Reading a Nanobody Interface on a Pyrin Domain

The target is a pyrin domain-containing protein from Poeciliinae, a group of live-bearing fishes, and the sequence used here may be only one domain of it. Pyrin domains are small helical modules, best known for pairing with one another in inflammasome signaling.

Target: VGISGEEGREELLLDSLEQLNRDEFQTFKWYLQQHELEGHRSIPTSYLEQAERTKTVSKMIENYTEDVAVTVAVTILKKQQRNDLAQKLSNAHPGDYAIT

The binder is a nanobody of 122 residues, and both chains are numbered sequentially as shown.

Starting binder: QVQLQESGGGLVQAGGSLRLSCAASGSTFNIRRTGWYRQAPGKEREFVATITSRGGTNYADSVKGRFTISRDNAKNTVYLQMNSLKPEDTAVYYCAVVRRSPTISYELYRYWGQGTQVTVSS

A model of the two together, with the target as the first chain:
């Protein structure tokens, strides 16, 4: 369904964020800066404040690494009621996700 | 430096069709995706469609089934076929590419074209 498993994690993340309108994207960033994950630092607010979708993807991968960044995105999309996008993203790599 | 030239915009009656073109020239290496975005007066630019270097496509819900994005690699050109046009599709349509950094694979940069006007009359 949708995105090929051969595309890089950055492209999968960008596909998901592109589907968000401006308000939804700002909400995504708000959840992202507040996201706490054991073993990882949160992304500083200053890195995200004016970040467009491409920079946001880059910062997620830099901070969390590729696979964890996808998992974080799925979690956030669920929190903001975009289960359609969360499911599409998690389905793109079914063997790599732990849905919490 | 990549350069993008949009073309194919114009005036069309509701229900009609247009085909937009985005020709890329200059430095085109590491382009990972090309997309179309649109901005109506007084509104924010919004996503319309993308096609990745591997051919994967993604569409905004508002255009699914009506618009089709495609690519001709020999011409370095991406197309947006717009069918069943509605007055609410009226906007400036921008092409954009996303390039990957040559050294850090997850660093992405987006570069914008100049835009082409599409006007759909009722």
């Amino acid at each position: 369904v949708g995105i090929s498993g051969e595309e890089g994690r950055e492209e999968l993340l960008l596909d998901s964020l592109e589907q968000l309108n401006r308000d939804e994207f700002q909400t995504f960033k708000w959840y992202l800066q507040q996201h706490e994950l054991e073993g990882h630092r949160s992304i500083p607010t200053s890195y995200l404040e004016q970040a467009e979708r491409t920079k946001t993807v880059s910062k997620m991968i830099e901070n969390y690494t590729e696979d964890v960044a996808v998992t974080v995105a799925v979690t956030i999309l669920k929190k903001q009621q975009r289960n359609d996008l969360a499911q599409k993203l998690s389905n793109a790599h079914p063997g790599d996700y732990a849905i919490t | 430096q990549v350069q993008l030239q949009e073309s194919g915009g114009g005036l069309v009656q509701a229900g009609g069709s247009l085909r937009l073109s985005c020709a890329a020239s200059g430095s085109t290496f590491n382009i990972r995706r090309t997309g179309w975005y649109r901005q109506a007066p007084g509104k924010e630019r919004e996503f319309v469609a993308t096609i990745t270097s591997r051919g994967g496509t993604n569409y905004a819900d508002s255009v699914k089934g009506r618009f089709t994005i495609s690519r001709d690699n020999a011409k370095n050109t991406v197309y947006l076929q717009m069918n069943s046009l509605k007055p609410e599709d009226t906007a400036v349509y921008y092409c954009a590419v996303v390039r990957r950094s040559p050294t850090i694979s997850y660093e992405l940069y987006r570069y914008w074209g100049q835009g082409t006007q599409v006007t759909v009359s009722s």

The site lies mostly on helices and is rich in acid: E10, E11, D15 and E18 line it, with E6 and E7 on a neighboring loop. Between the charges sit L14, T54, S58 and I61, while R22 and K88 supply positive charge. The starting binder meets this surface with all three CDRs and a few framework residues. Both the structures and the binding outcomes below are computed from models of the complex; none of them is measured. Each variant is compared with the incumbent, the best design up to that point.

1. The first variant carries one edit in CDR3, R110I, and is expected to be a weaker binder, so the starting design remains the incumbent. In the incumbent, R110 forms a salt bridge with target E18 and packs against T54. I110 keeps the T54 contact but, having no charge, cannot pair with E18. Binder R33 picks up a salt bridge with E18, which apparently does not make up for the loss.

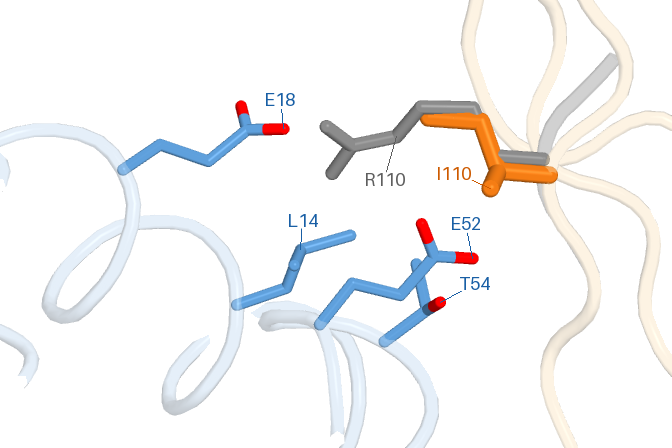
Close-up of R110I, with the old side chain in gray, the new one in orange and target residues L14, E18, E52 and T54 in blue. Only one of the repeated predictions is pictured each time, with dashes for its possible hydrogen bonds; the text counts only contacts that most of the models share.

2. The next edit is R33V, in CDR1. This variant is also expected to bind more weakly, and the incumbent stays. R33 makes a salt bridge with target D15, hydrogen-bonds to the backbone of E11 and packs on L14. V33 retains only the L14 contact. The likely reason is the loss of a positive charge facing acidic residues, even though R32 gains a salt bridge with E10.

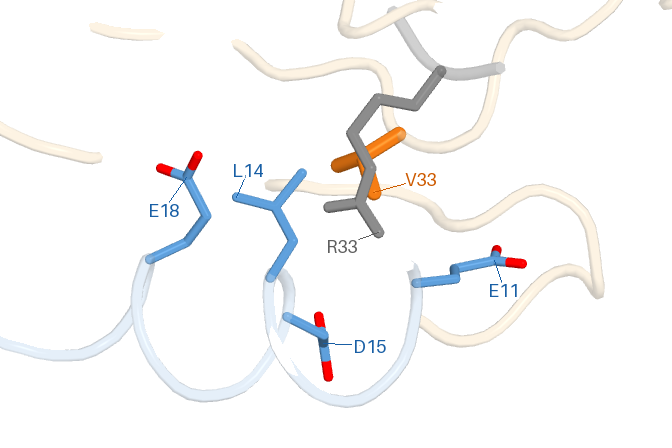
Close-up of R33V with target residues E11, L14, D15 and E18.

3. In CDR2, the edit N58R gives a variant expected to bind about as well as the incumbent, which is kept. N58 hydrogen-bonds to target Q19 and K88. R58 gives up both bonds, packs on D15 and Q19, and forms a salt bridge with D15. Nearby, F47 loses its packing on E18 and Y59 its backbone hydrogen bond to Q19. Gains and losses may simply cancel.

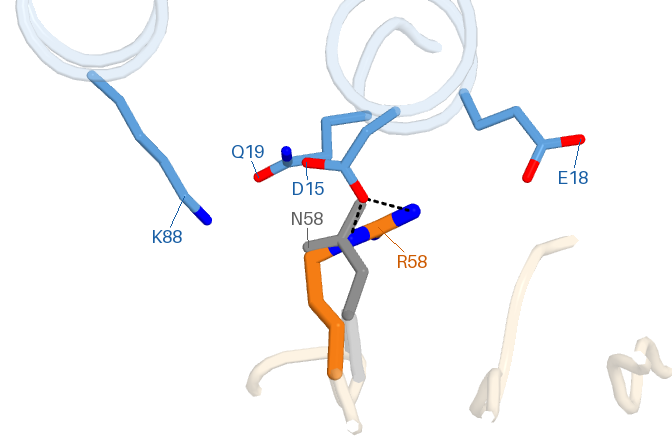
Close-up of N58R with target residues D15, E18, Q19 and K88.

4. Three edits come together here: R32K in CDR1, with Y106N and Y109N in CDR3. The variant is expected to be a stronger binder and becomes the incumbent. The contacts do not explain why. R32 had a salt bridge with target E11, whereas K32 only grazes E10 and E11. Y106 had packed on S58, I61 and E62, and N106 hardly reaches S58. Position 109 has no steady target contact before or after. The three edits cannot be ranked against each other.

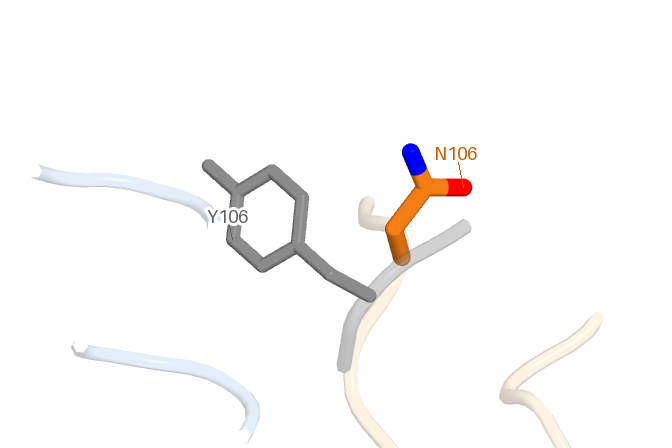
Close-up of Y106N, with the old binder laid onto the new pose and no target residue near enough to be drawn.

5. The next variant combines K32R in CDR1 with N106Y and R110Y in CDR3, so two positions return to their starting residues while N109 stays. It is predicted to be a stronger binder again, and it takes over as the incumbent. R32 regains its salt bridge with target E11, and Y106 again packs on S58, I61 and E62. Y110 exchanges the arginine's salt bridge with E18 for a hydrogen bond, keeps T54 and adds packing on L14. A tyrosine can offer both an aromatic face and a polar group, which may suit this mixed patch, but the edits are not separated.

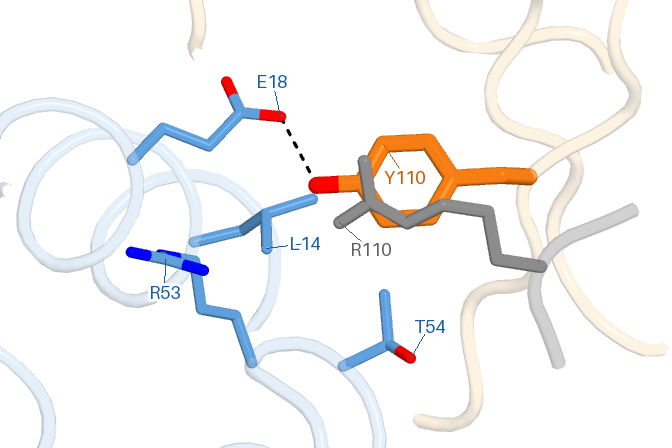
Close-up of R110Y with target residues L14, E18, R53 and T54.

6. T52R in CDR2 is joined by V98L and L108N in CDR3. This variant is expected to be a much weaker binder, and the incumbent stays. On paper R52 looks attractive, with salt bridges to target E7 and D15 and packing on E7, E11, L12 and D15. Meanwhile L98 makes only slight contact with L14 and T54, and N108 loses the leucine's packing on E10, E11 and L14. The whole pose also shifts. Weaker packing in CDR3 may outweigh the new charge pairs, though no single edit can be blamed.

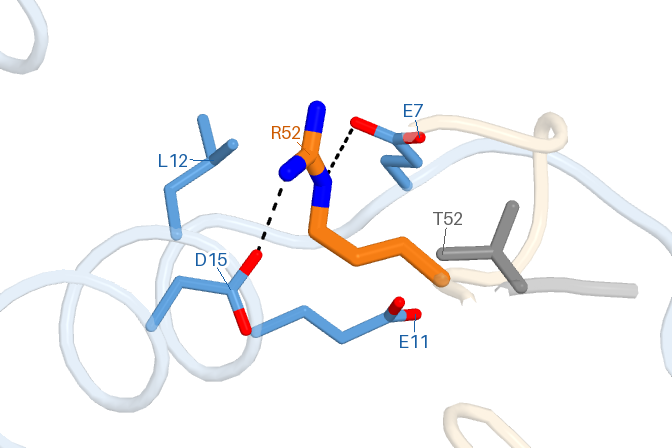
Close-up of T52R with target residues E7, E11, L12 and D15.

7. F29S in CDR1, R99L in CDR3 and Y110R in CDR3 make up the next variant, which is modeled as a far weaker binder than the incumbent and is not carried forward. Positions 29 and 99 have no steady target contact in either design. R110 restores the salt bridge with target E18 and still packs on T54, but loses L14, and neighboring L108 also moves off E11 and L14 and onto T54. Reduced packing around L14 is a plausible cause, with the share of each edit unknown.

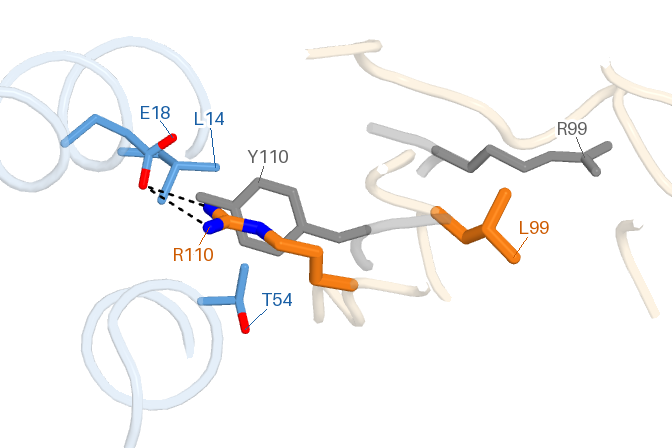
Close-up of Y110R and R99L with target residues L14, E18 and T54.

8. Here T50I and R54K, both in CDR2, accompany Y110F in CDR3. Binding is expected to be much weaker, and the incumbent holds. F110 still packs on target L14 and T54 but lacks the hydroxyl needed to hydrogen-bond with E18. I50 loses a slight contact with E18. K54 barely meets E6, where R54 had packed on G5 and hydrogen-bonded to its backbone. All three edits give up something, perhaps chiefly polar contacts, and their effects cannot be divided.

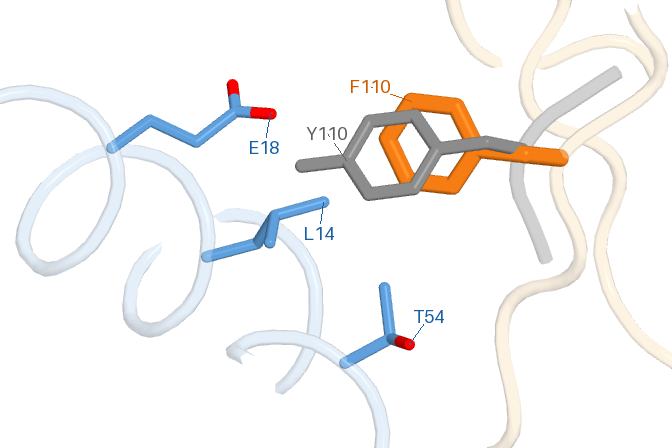
Close-up of Y110F with target residues L14, E18 and T54.

9. Y110L, in CDR3, is tested alone. The variant is expected to be a much weaker binder, and the incumbent remains. L110 packs on target T54 but loses both the L14 contact and the hydrogen bond to E18. Framework residues Y37 and F47 also lose their packing on E18. Since leucine is neither aromatic nor polar, it probably cannot replace what the tyrosine does here.

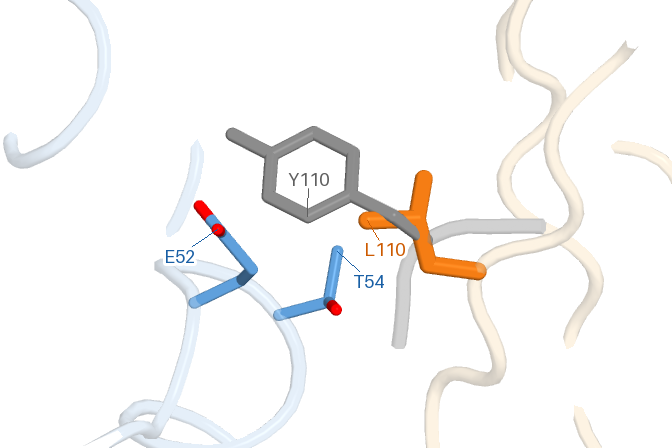
Close-up of Y110L, with the old binder laid onto the new pose and target residues E52 and T54.

10. T52H and Y59L in CDR2 are combined with E107H in CDR3. This variant is predicted to bind more weakly than the incumbent, which is kept. H52 gains hydrogen bonds to target E7 and D15. L59 barely touches Q19, where Y59 had made a backbone hydrogen bond, and position 107 only brushes S58 either way. Elsewhere, R100 loses its salt bridge with E11, and Y106 loses packing on S58 and E62. These losses may outweigh the gains at position 52, but the edits are not isolated.

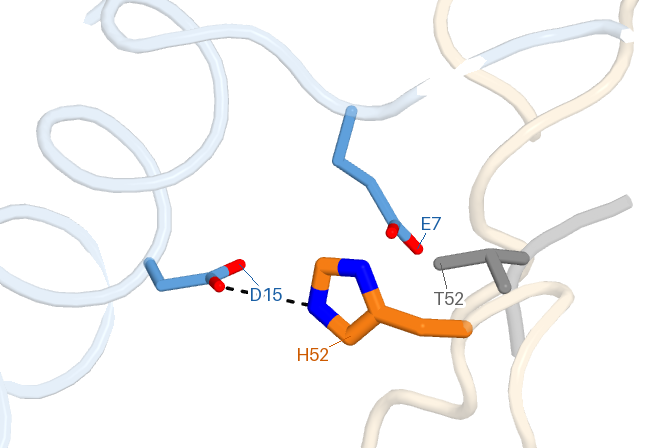
Close-up of T52H with target residues E7 and D15.

11. The edits are R54N in CDR2, with R100K and L108S in CDR3. Together they give a variant expected to be a weaker binder, so the incumbent stands. N54 and K100 have no steady target contact, whereas R54 had held G5 and R100 had formed salt bridges with E10 and E11. S108 makes a backbone hydrogen bond to T54 in place of the leucine's packing on E10, E11 and L14. The pose shifts as well. Lost charge pairing and lost packing both fit the result.

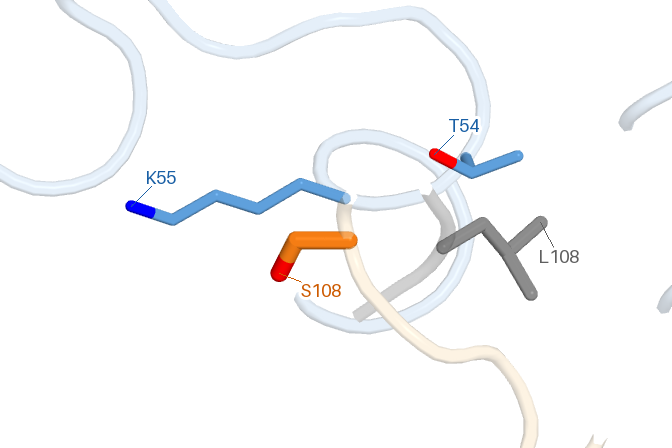
Close-up of L108S, with the old binder laid onto the new pose and target residues T54 and K55.

12. A single CDR3 edit, V98Y, yields a variant expected to be a much weaker binder, and the incumbent is unchanged. V98 packs on target L14. With Y98 the model settles on no placement it can trust, so the new contacts cannot be read. Tyrosine is far larger than valine, and the space beside L14 may not admit it.

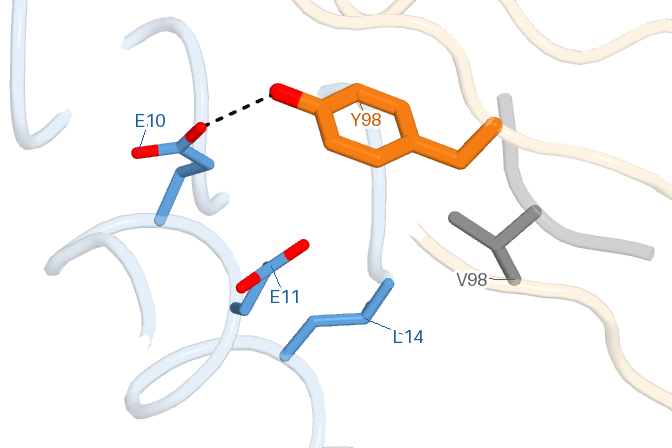
Close-up of V98Y with target residues E10, E11 and L14.

13. R33Q returns to CDR1 with one edit. Much weaker binding is expected, and the incumbent stays. R33 forms a salt bridge with target D15; Q33 is polar but uncharged and cannot do so. The model finds no dependable pose for the variant, so its contacts are uncertain. As with valine at this position, the missing positive charge is the likeliest reason.

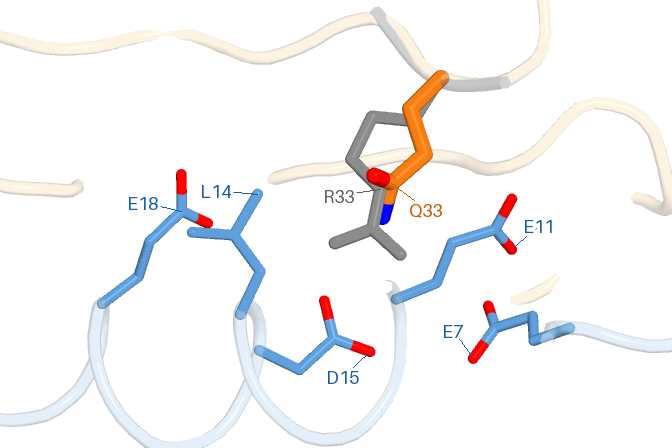
Close-up of R33Q, with the variant laid onto the earlier design's pose and target residues E7, E11, L14, D15 and E18.

14. R32K in CDR1 joins R54A and N58S in CDR2. The variant is expected to be a far weaker binder, leaving the incumbent in place. K32 still packs on target E11 but without the salt bridge. A54 is too short to keep the arginine's hydrogen bond to the backbone of G5. S58 holds its bond to K88 and swaps Q19 for D15 as a second partner. The weakened contacts at 32 and 54 may matter most, but the variant cannot show which.

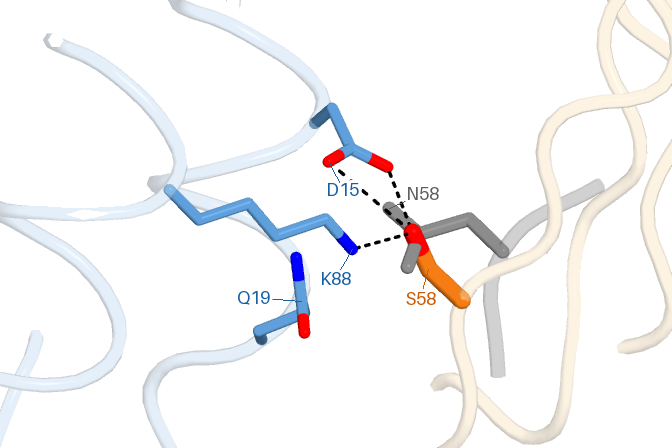
Close-up of N58S with target residues D15, Q19 and K88.

15. Y106H, in CDR3, stands alone, and its variant is expected to be a much weaker binder; the incumbent is kept. Y106 packs on target S58, I61 and E62. H106 packs on I61 and E66, hydrogen-bonds to E10 and makes a backbone hydrogen bond to S58. Around it, R100 loses its salt bridge with E11 and L108 its packing there. The smaller ring may fill the space less well, despite its added hydrogen bonds.

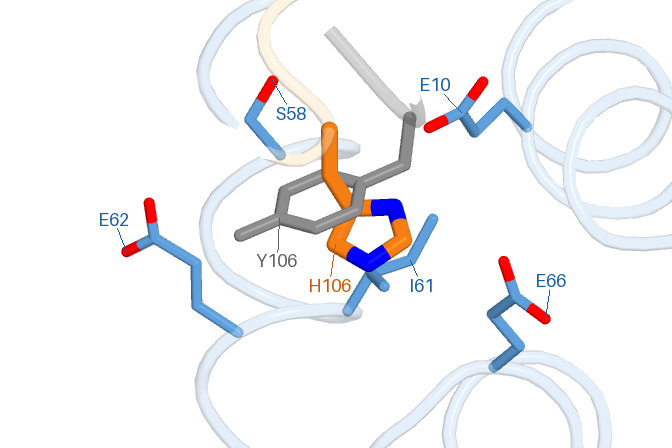
Close-up of Y106H with target residues E10, S58, I61, E62 and E66.

16. With T50N, in CDR2, the variant is expected to be a stronger binder, and it becomes the incumbent. T50 barely touches target E18, while N50 hydrogen-bonds to it. R33 also gains salt bridges with E7 and E11. Because this is the only edit, the improvement belongs to it, and the amide side chain's new bond to an acidic residue is a reasonable explanation.

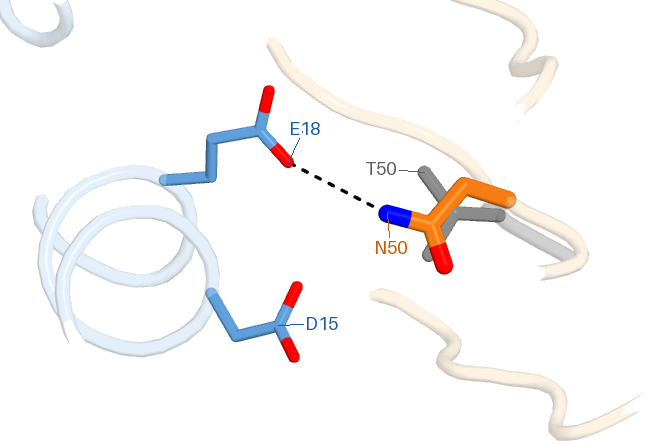
Close-up of T50N with target residues D15 and E18.

17. L108I, a CDR3 edit between two greasy side chains of equal size, gives a variant expected to bind more weakly, so the incumbent stays. L108 packs on target E10, E11 and L14. I108 keeps E10 and L14 but trades E11 for T54, and Y106 loses its packing on S58. The two residues differ only in where they branch, so side-chain shape probably matters here.

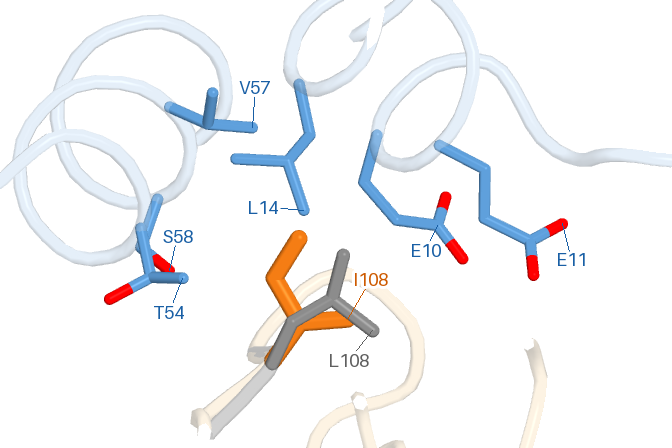
Close-up of L108I with target residues E10, E11, L14, T54, V57 and S58.

18. R32K and R33P in CDR1 are paired with R100H in CDR3. The variant is expected to be a much weaker binder, and the incumbent is retained. Between them, the three arginines form salt bridges with target E7, E10, E11 and D15. No reliable pose emerges for the variant, so its replacement contacts are unknown. Weakened charge pairing with the acidic surface is a plausible cause, shared among the edits in unknown proportion.

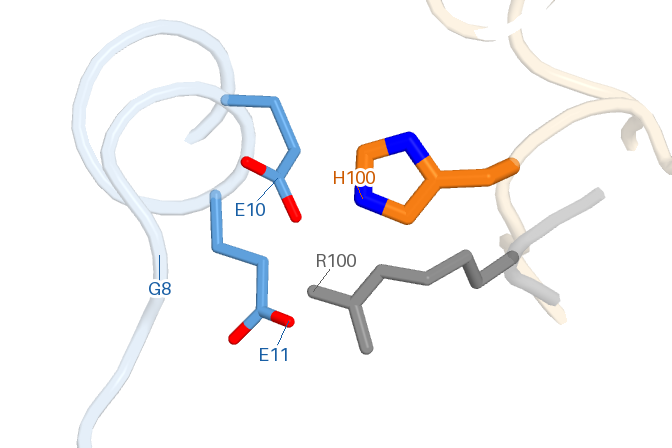
Close-up of R100H, with the variant laid onto the earlier design's pose and target residues G8, E10 and E11.

The best design is therefore the T50N variant. Relative to the start it carries T50N, Y109N and R110Y, and it is predicted to be a much stronger binder.

Final binder: QVQLQESGGGLVQAGGSLRLSCAASGSTFNIRRTGWYRQAPGKEREFVANITSRGGTNYADSVKGRFTISRDNAKNTVYLQMNSLKPEDTAVYYCAVVRRSPTISYELNYYWGQGTQVTVSS

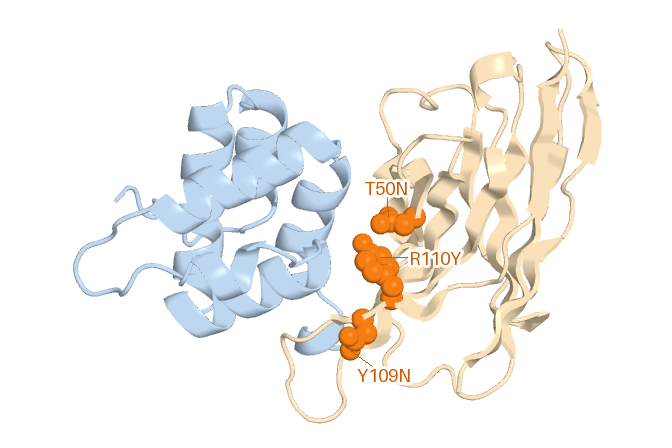
The whole final complex, with the target in pale blue, the binder in pale orange and the side chains that differ from the start as orange spheres.

What this target wants, as far as the predictions go, is positive charge set around a compact, partly greasy core. Position 33 favors arginine, facing E7, E11 and D15; neutral valine and glutamine both fare worse alone. Arginines at 100 and 54 also look useful, for E10 and E11 and for G5 respectively, but they were replaced only in company. Position 32 is unsettled, since lysine appears in both stronger and weaker combinations.

In CDR3, position 110 favors tyrosine, which combines packing with a hydrogen bond to E18; leucine alone does much worse. Position 98 favors small valine beside L14, and tyrosine there is best avoided. Position 108 favors leucine, as even isoleucine costs something. Position 106 favors tyrosine over histidine, although asparagine was tolerated within one improved combination. The benefit of N109 remains unproven, because it arrived with other edits and touches nothing on the target.

In CDR2, position 50 favors asparagine, bonded to E18, while position 58 accepts arginine without clear gain or loss. The framework contacts of Y37, E44 and F47 were never tested directly. Finally, new charge pairs are no guarantee: R52 gained several in a variant predicted to be much weaker, so an added contact is best judged alongside the packing and pose around it.